Side-chain substitutions in a nanobody against a molecular chaperone

The target was a molecular chaperone from Enterobacteriaceae.

Target sequence: MNAESPDTLFYHGTPVSSSWELTGLLLRDFFYAADTAALSQSLTAMSNYFIQEQHVTIKEVNWREVEYDFNRLFVGPQAVLAAPYSSVYLDAETLLMGKSTQQVKELYQALGIIIANENQTPEDHISYEIEACLLLVKNNTANAHHDALCWFISEHLALWLPQFVEKIINNAVTPSIKAAAMLLTNWFGELKSRVLL

Starting nanobody, numbered sequentially along the chain: QVQLVESGGGLVQAGGSLRLSCAASGFDTDTYDSHWYRQAPGKEREWVAAILAGGSLTHYADSVKGRFTISRDNAKNTVYLQMNSLKPEDTAVYYCNVVILVLEGPAQSYWGQGTQVTVSS

Computed backbone of the complex, before any changes:
């Protein structure tokens, strides 16, 4: 999207500062989707990327098939093919609340980040990790969060996101979910460029 | 229910010192980042100093570095700004600020009412 008019990008009626921020919010919504309506809404909002990368229009999407694919990959009830939690990729043992989950929780505590619905989702779910990056970039007065962002990107996200995306690409059967995974890679690349260089 | 109340401002001669206090209620100050800002007449509010959650790391604007020290007393739930070697340019209303970052919700920003610091030459 390259509109040089004074038009502001919006997320649900709220202005956002960049296409990177908007994409991050949409990716967060995609991974956090709890039903077909939420899933289709987030993917439709990202549809320009799908047209360019997968040559599929939004009208051709079979949302029931996308929901089945999403649940196989991320939700269950069967063993998921691309678990959306960092601990699954980073911890050698099978612990749900393993060492890397505790590190993320400690990072949020050290930065004063709270979760409004704290008993619903583990702290290391991809949707929370995306949103944490968005919050820290937006609220980085005097570069106070720079060191925390550098650690989160280089010593945490970089160590698991490539594996997560690879699992999605290798196992997803719908073009729209593959496109979302590729968009996550691009979004993370821009995050690295914004923070590390 | 969150409240921040600044105190300790006043009139001081150039080269003098003041200690500002920001008393917090409704939350523990070591849970979130705390900031001091200031606003001189006719100017935009500018950031002065921060003390990060957990109380271990501090940051300062270049204009005050070496002269001002931010600190926290958890027993009194209070954040301080020790201002030394004051200059007339430091004359401003000083504000305490806390920002709470929220996943799945809107960020929350809280401000005190401000305390006047006047540095005479």
């Amino acid at each position: 999207m390259n509109a040089e008019s004074p038009d502001t990008l919006f997320y649900h009626g709220t202005p956002v500062s960049s296409s990177w921020e908007l994409t991050g919010l949409l990716l967060r919504d995609f991974f956090y989707a709890a039903d077909t309506a939420a899933l289709s809404q987030s993917l439709t909002a990202m549809s320009n990327y799908f047209i360019q990368e997968q040559h599929v229009t939004i009208k051709e999407v079979n949302w029931r098939e996308v929901e089945y694919d999403f649940n196989r990959l991320f939700v269950g009830p069967q063993a998921v093919l691309a678990a959306p939690y960092s601990s699954v990729y980073l911890d050698a043992e099978t612990l749900l609340m393993g060492k890397s989950t505790q590190q993320v929780k400690e990072l949020y505590q050290a930065l004063g980040i709270i979760i409004a619905n704290e008993n619903q989702t583990p702290e290391d779910h991809i949707s929370y990790e995306i949103e944490a990056c968005l919050l820290l970039v937006k609220n980085n007065t005097a570069n106070a969060h720079h060191d925390a962002l550098c650690w989160f990107i280089s010593e945490h996200l970089a160590l698991w996101l490539p594996q997560f995306v690879e699992k999605i690409i290798n196992n997803a059967v719908t073009p729209s979910i593959k496109a979302a995974a590729m968009l996550l890679t691009n979004w993370f690349g821009e995050l690295k460029s914004r923070v590390l260089l | 229910q969150v409240q921040l109340v600044e105190s300790g401002g006043g009139l001081v001669q150039a080269g003098g010192s003041l200690r500002l206090s920001c008393a917090a209620s409704g939350f523990d100050t070591d849970t979130y980042d705390s900031h001091w800002y200031r606003q001189a007449p006719g100017k935009e509010r500018e950031w002065v100093a921060a003390i990060l959650a957990g109380g271990s790391l501090t940051h300062y604007a270049d204009s005050v570095k070496g002269r001002f020290t931010i600190s926290r007393d958890n027993a009194k739930n209070t954040v301080y700004l020790q201002m030394n070697s004051l200059k007339p340019e430091d004359t401003a209303v000083y504000y305490c600020n806390v920002v709470i970052l929220v996943l799945e919700g809107p960020a929350q920003s809280y401000w005190g009412q401000g305390t006047q610091v006047t540095v005479s030459s």

All structures and binding outcomes described here were predicted by computation, and none was measured in an assay.

The first variant was Tyr32Leu in the binder's CDR1, where the tyrosine had packed against the target's Gly112 and Ile114. As far as binding the target goes, the substitution was predicted to be detrimental. Leucine kept the contact with Gly112 but lost Ile114, probably because it lacked the reach of an aromatic ring. The starting design remained the baseline.

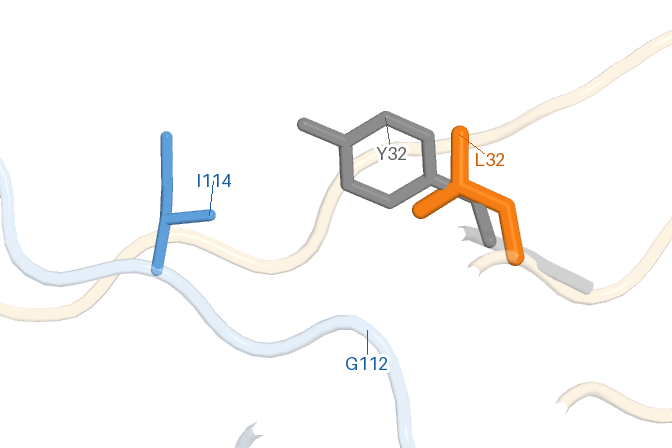
Tyr32Leu beside target Gly112 and Ile114, with the old side chain in gray, the new one in orange and target residues in blue. The close-ups each come from a single predicted structure, whose polar contacts are dashed; only those that persist from model to model count as bonds in the text.

Leu52Gly removed a CDR2 side chain that had only grazed the target's Ala144. The prediction was much worse than for the baseline, and no reliable binding pose emerged. So faint a contact could not explain the loss. Leucine may have supported the loop, which glycine would leave more flexible.

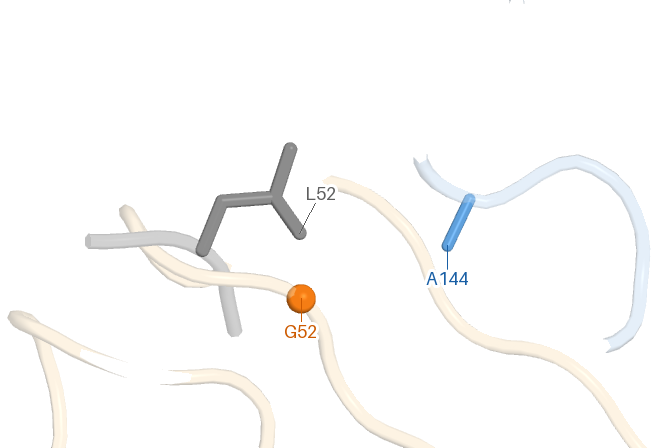
Leu52Gly with target Ala144.

His35Thr changed a CDR1 residue that had lightly touched the target's Thr141. Computed binding was weaker. Threonine made no lasting contact with the target, suggesting that it was too short to span the gap.

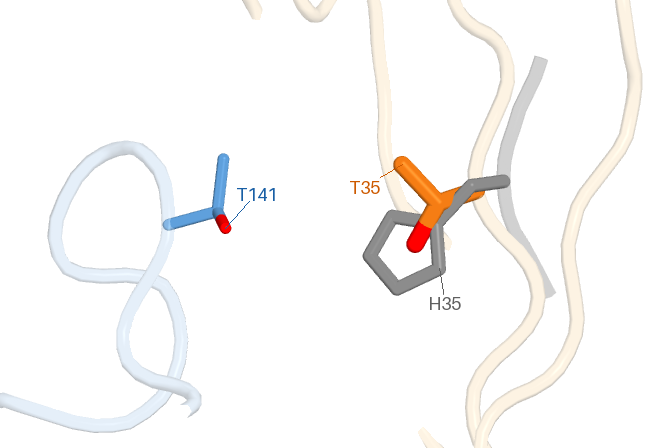
His35Thr with target Thr141.

Val102Pro fell in CDR3, where valine had packed on the target's Ile114 and Ala116. For binding, it was predicted to be highly detrimental, and the complex could not be modelled with confidence. The binder's neighboring Leu101 and Leu103 both formed backbone hydrogen bonds with the target's strand around Ile114. Proline, which restricts the backbone and has no amide hydrogen, probably disrupted that pairing.

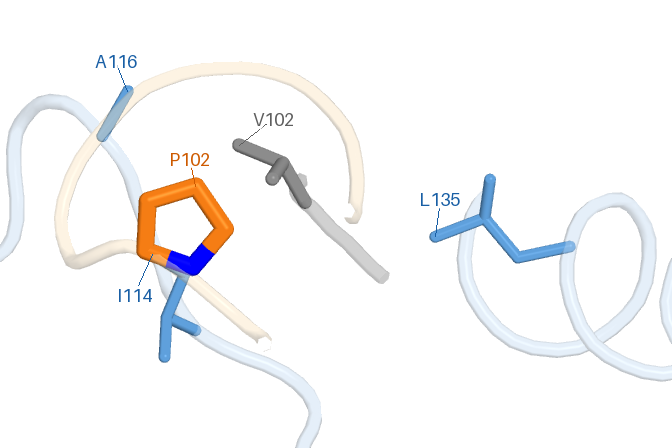
Val102Pro laid onto the earlier design's pose, with target Ile114, Ala116 and Leu135.

Glu104Tyr replaced a CDR3 glutamate that had hydrogen-bonded to the target's Tyr32, Asn117 and Tyr128 and packed on both tyrosines. The predicted result was about the same as the baseline. The new ring packed on target Arg28, Tyr32 and Tyr128, the backbone bond to Glu131 survived, and binder Val102 and Ala107 picked up contacts with target His12. Added packing apparently offset the lost hydrogen bonds. The substitution was not kept.

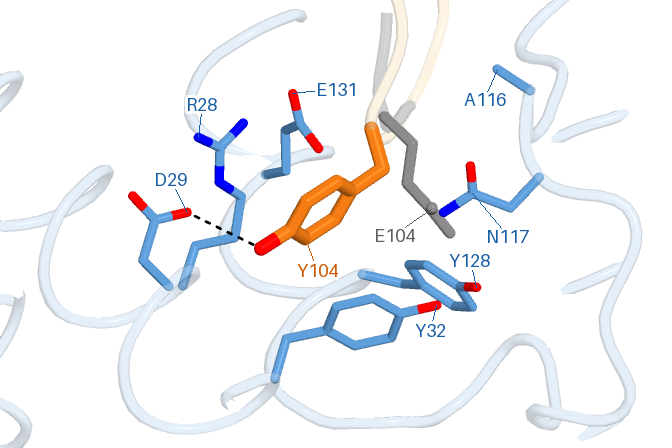
Glu104Tyr with target residues including Arg28, Tyr32, Asn117, Tyr128 and Glu131.

Leu52Val returned to the CDR2 leucine at the edge of target Ala144. Modelled binding was weaker. Valine brushed Ala144 just as leucine had, so the contacts offered no explanation. Together with the glycine variant, the result suggested that leucine's bulk helped hold the loop in shape and that valine supplied only part of that support.

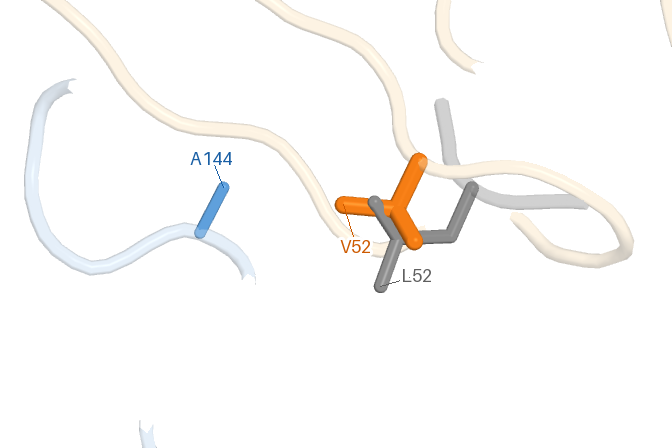
Leu52Val with target Ala144.

Asp33Arg reversed the charge of a CDR1 residue that had hydrogen-bonded to the target's His145. Its predicted effect on binding was beneficial. Arginine retained a bond to His145 and added bonds to the backbone of target Leu111 and Asn139. Binder Thr31 also came to rest on target Gln109, Gly112 and Ile114, while binder Tyr32 lost Gly112 and Leu103 lost Leu135. The likely advantage was that arginine's long side chain could donate hydrogen bonds to backbone carbonyls, which aspartate could not. This variant became the baseline.

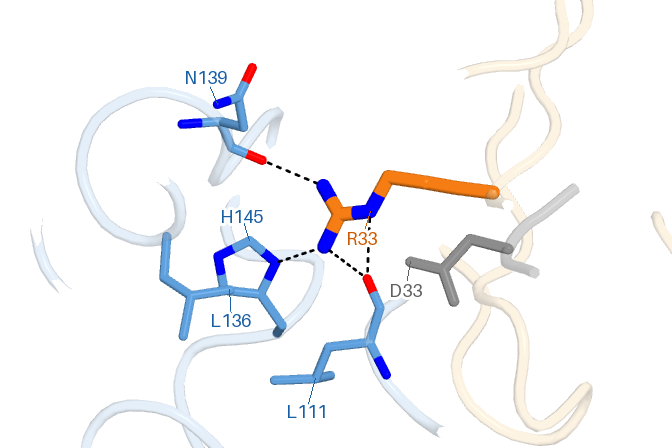
Asp33Arg with target Leu111, Leu136, Asn139 and His145.

Thr31Asp altered the CDR1 threonine now lying against target Gln109, Gly112 and Ile114. The prediction came out worse than the new baseline. Aspartate retained only Gln109, probably because a carboxylate suited the nonpolar patch poorly. Farther away, binder Val102 gained a backbone bond to target His12. Binder Glu104 formed a salt bridge with target Arg28, but lost its bonds to Tyr32 and Tyr128 and approached the like-charged Glu131.

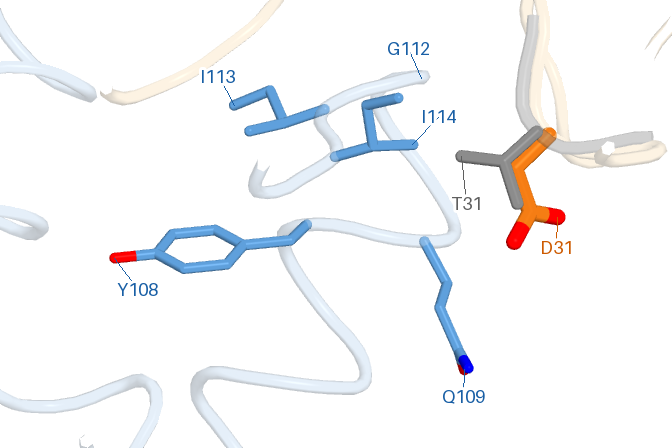
Thr31Asp with target Gln109, Gly112, Ile114 and their neighbors.

Leu103Thr changed the CDR3 leucine that sat among the target's Tyr108, Ile113, Ile115, Tyr128, Glu131 and Ala132, with its backbone bonded to Ile114 and Ala116. Computed binding was far weaker, with no dependable pose. A small, polar threonine presumably could not fill this largely hydrophobic pocket, which pointed to Leu103 as an anchor.

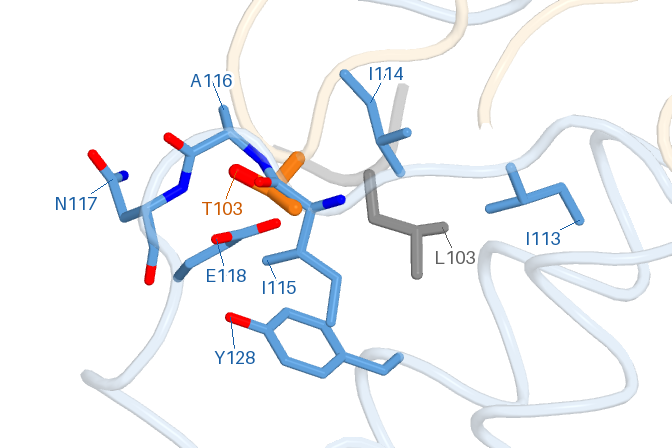
Leu103Thr laid onto the earlier design's pose, with target Ile113, Ile115, Tyr128 and nearby residues.

Pro106Phe replaced a CDR3 proline that had made only glancing contact with target Tyr11. As far as binding goes, it was predicted to be strongly detrimental. The binder adopted a different pose, with phenylalanine against target Tyr108, Ile113, Ile115, Tyr128, Glu131, Ala132 and Leu135. This was the pocket Leu103 had occupied. The ring may have competed for it while the loop lost proline's rigidity, so a well-buried side chain did not guarantee a better complex.

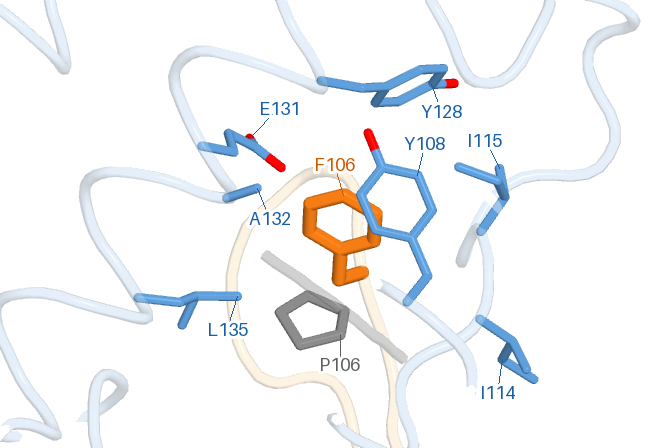
Pro106Phe with the old binder laid onto the new pose, showing target residues including Tyr108, Ile115, Tyr128 and Leu135.

Arg33Leu exchanged the CDR1 arginine that bonded to target His145 and to the backbone of Leu111 and Asn139. The predicted outcome was much worse, and the binder found no convincing placement. Leucine's side chain could form no hydrogen bonds, whereas even the original aspartate had bonded to His145. The site appeared to need a polar partner.

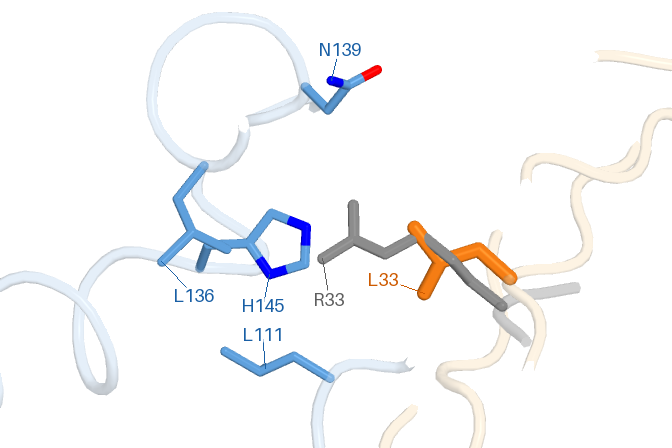
Arg33Leu with target Leu111, Leu136, Asn139 and His145.

Thr31Gly removed the CDR1 side chain that packed on target Gln109, Gly112 and Ile114. Modelled binding was far weaker. Glycine only skimmed Gln109 and Gly112 and no longer reached Ile114. Lost packing and a looser loop probably both contributed.

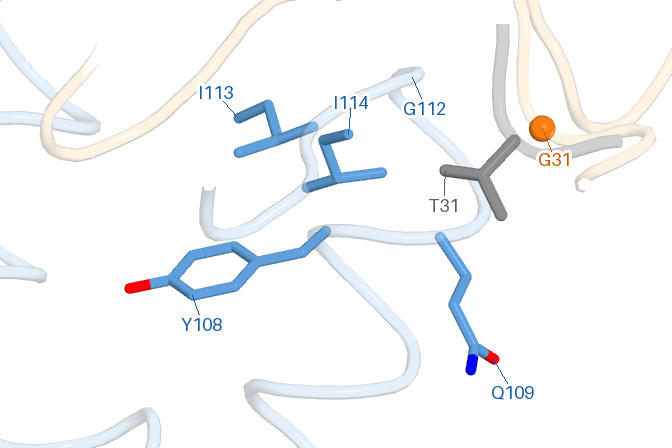
Thr31Gly with target Gln109, Gly112, Ile114 and their neighbors.

Ser109Arg lengthened a CDR3 residue that had no consistent contact with the target. Its predicted effect on binding was essentially neutral. Arginine hydrogen-bonded to target Asn139, and binder Leu52 packed on Ala144. The new bond may have been too exposed to repay the cost of ordering a long side chain. Serine stayed in the baseline.

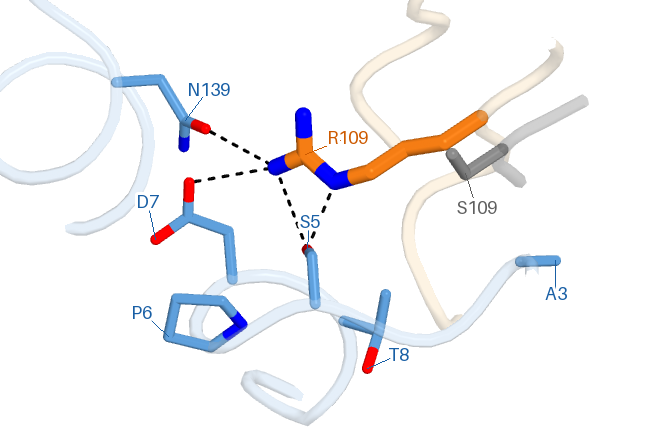
Ser109Arg with target Asn139 and nearby residues including Asp7 and Thr8.

Ala107Ile enlarged a CDR3 alanine that had rested on the target's Leu9. The prediction was better than for the baseline. Isoleucine packed on target Leu135 instead, while binder His35 settled against Thr141 and Leu52 against Ala144. The larger hydrophobic side chain probably covered the rim of the Leu103 pocket and helped seat the other loops. The substitution was carried forward with Asp33Arg as the new baseline.

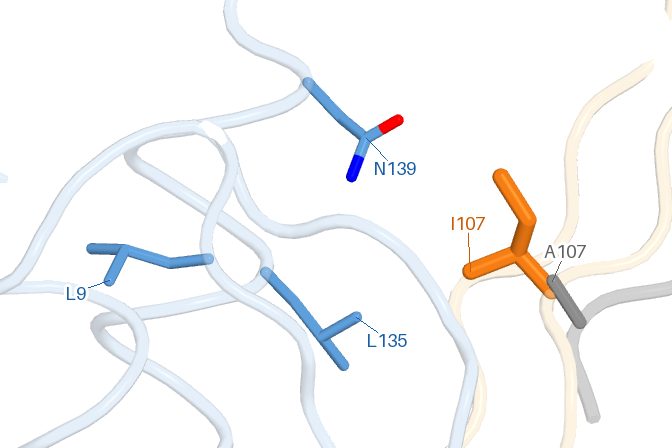
Ala107Ile with target Leu9, Leu135 and Asn139.

Leu101Ile changed a CDR3 leucine that packed on target Ile113 and Asn139 and formed backbone bonds with Gly112 and Ile114. Computed binding was much weaker. Isoleucine preserved the backbone bonds and the Ile113 contact, but touched Leu135 in place of Asn139. That exchange hardly accounted for so large a drop. Branching closer to the backbone may have fitted poorly here, even with size and hydrophobicity conserved.

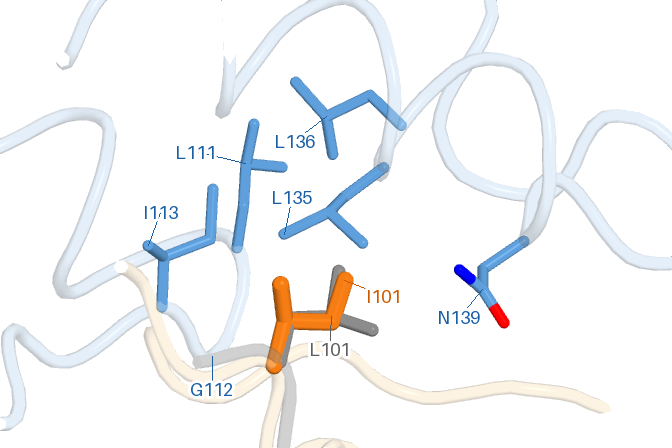
Leu101Ile with target residues including Gly112, Ile113, Leu135 and Asn139.

Thr31Asp was then made in the baseline containing Ile107, where threonine still lay on target Gln109, Gly112 and Ile114. For binding, it was predicted to be highly detrimental. Aspartate again kept only Gln109, and binder His35 also lost its packing on target Thr141. The penalty was larger than before, perhaps because the disturbance spread along CDR1.

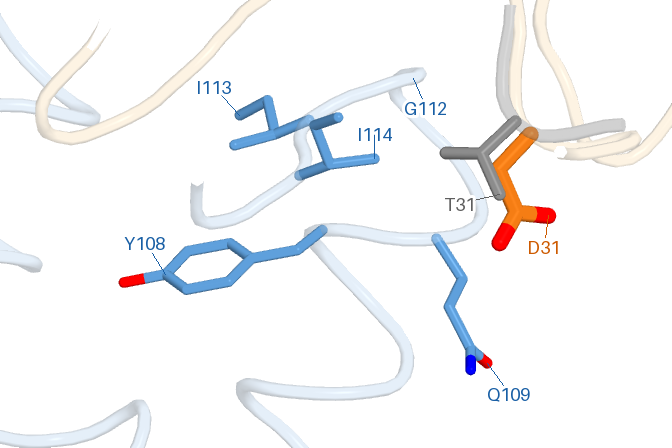
Thr31Asp with target Gln109, Gly112, Ile114 and their neighbors.

Arg33Leu was also revisited in this baseline, replacing the arginine bonded to target Leu111, Asn139 and His145. The prediction was far worse, and again no trustworthy pose was obtained. The packing added by Ile107 apparently could not make up for the missing polar bonds.

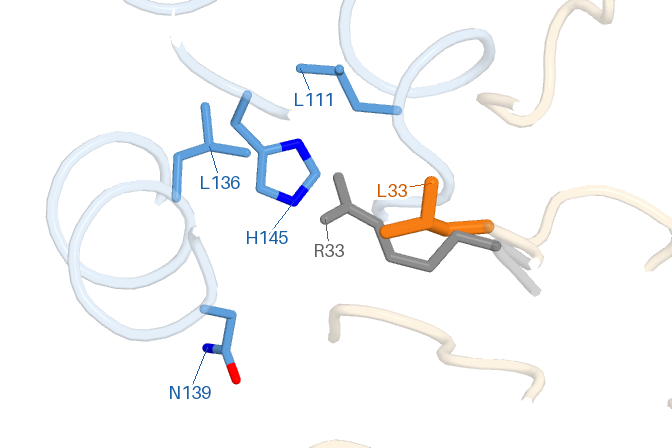
Arg33Leu with target Leu111, Leu136, Asn139 and His145.

Thr31Ser took only a methyl group from the threonine on target Gln109, Gly112 and Ile114. Modelled binding was weaker. Serine kept the hydroxyl but held on to Gln109 alone. Since aspartate and glycine had also lost Ile114, threonine's methyl group was the likely source of the useful packing.

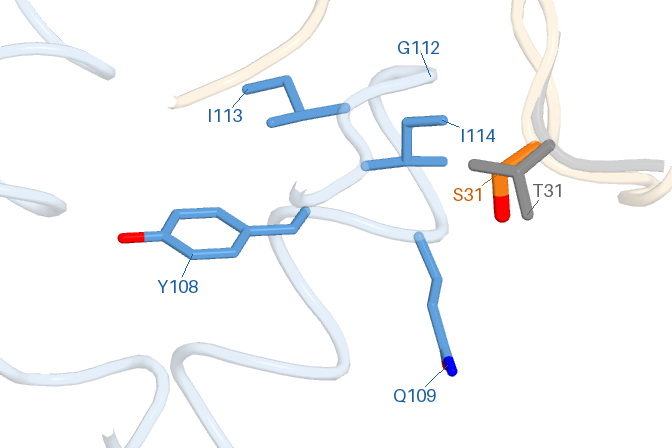
Thr31Ser with target Gln109, Gly112, Ile114 and their neighbors.

The best design overall carried Asp33Arg/Ala107Ile. It was predicted to bind far better than the starting nanobody, and its interface was modelled with confidence.

Final sequence: QVQLVESGGGLVQAGGSLRLSCAASGFDTDTYRSHWYRQAPGKEREWVAAILAGGSLTHYADSVKGRFTISRDNAKNTVYLQMNSLKPEDTAVYYCNVVILVLEGPIQSYWGQGTQVTVSS

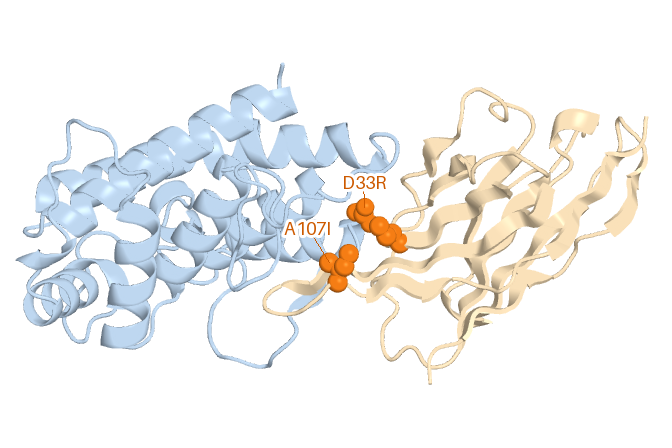
The whole final complex, with the target in pale blue, the binder in pale orange and side chains that differ from the start as orange spheres.

The predictions favored a binder whose CDR3 paired backbone to backbone with the target from Gly112 to Ala116. Within that loop they favored leucine at 101, valine over proline at 102, and leucine at 103 to fill the pocket lined by target Tyr108, Ile113, Ile115 and Tyr128. Proline was preferred at 106, and a larger hydrophobic residue, isoleucine, at 107 against target Leu135. Binder position 104 accepted glutamate or tyrosine, and 109 accepted serine or arginine.

Outside CDR3, the predictions favored a long hydrogen-bond donor, arginine, at binder position 33, reaching target His145 and the backbone of Leu111 and Asn139. They also favored threonine at 31 near target Ile114, tyrosine at 32, histidine at 35 against target Thr141, and leucine at 52 against target Ala144. They disfavored a negative charge at 31, a nonpolar residue at 33, smaller side chains at 31, 32, 35, 52 or 103, isoleucine at 101, proline in the paired strand, and an aromatic ring at 106 that could compete for the anchor pocket.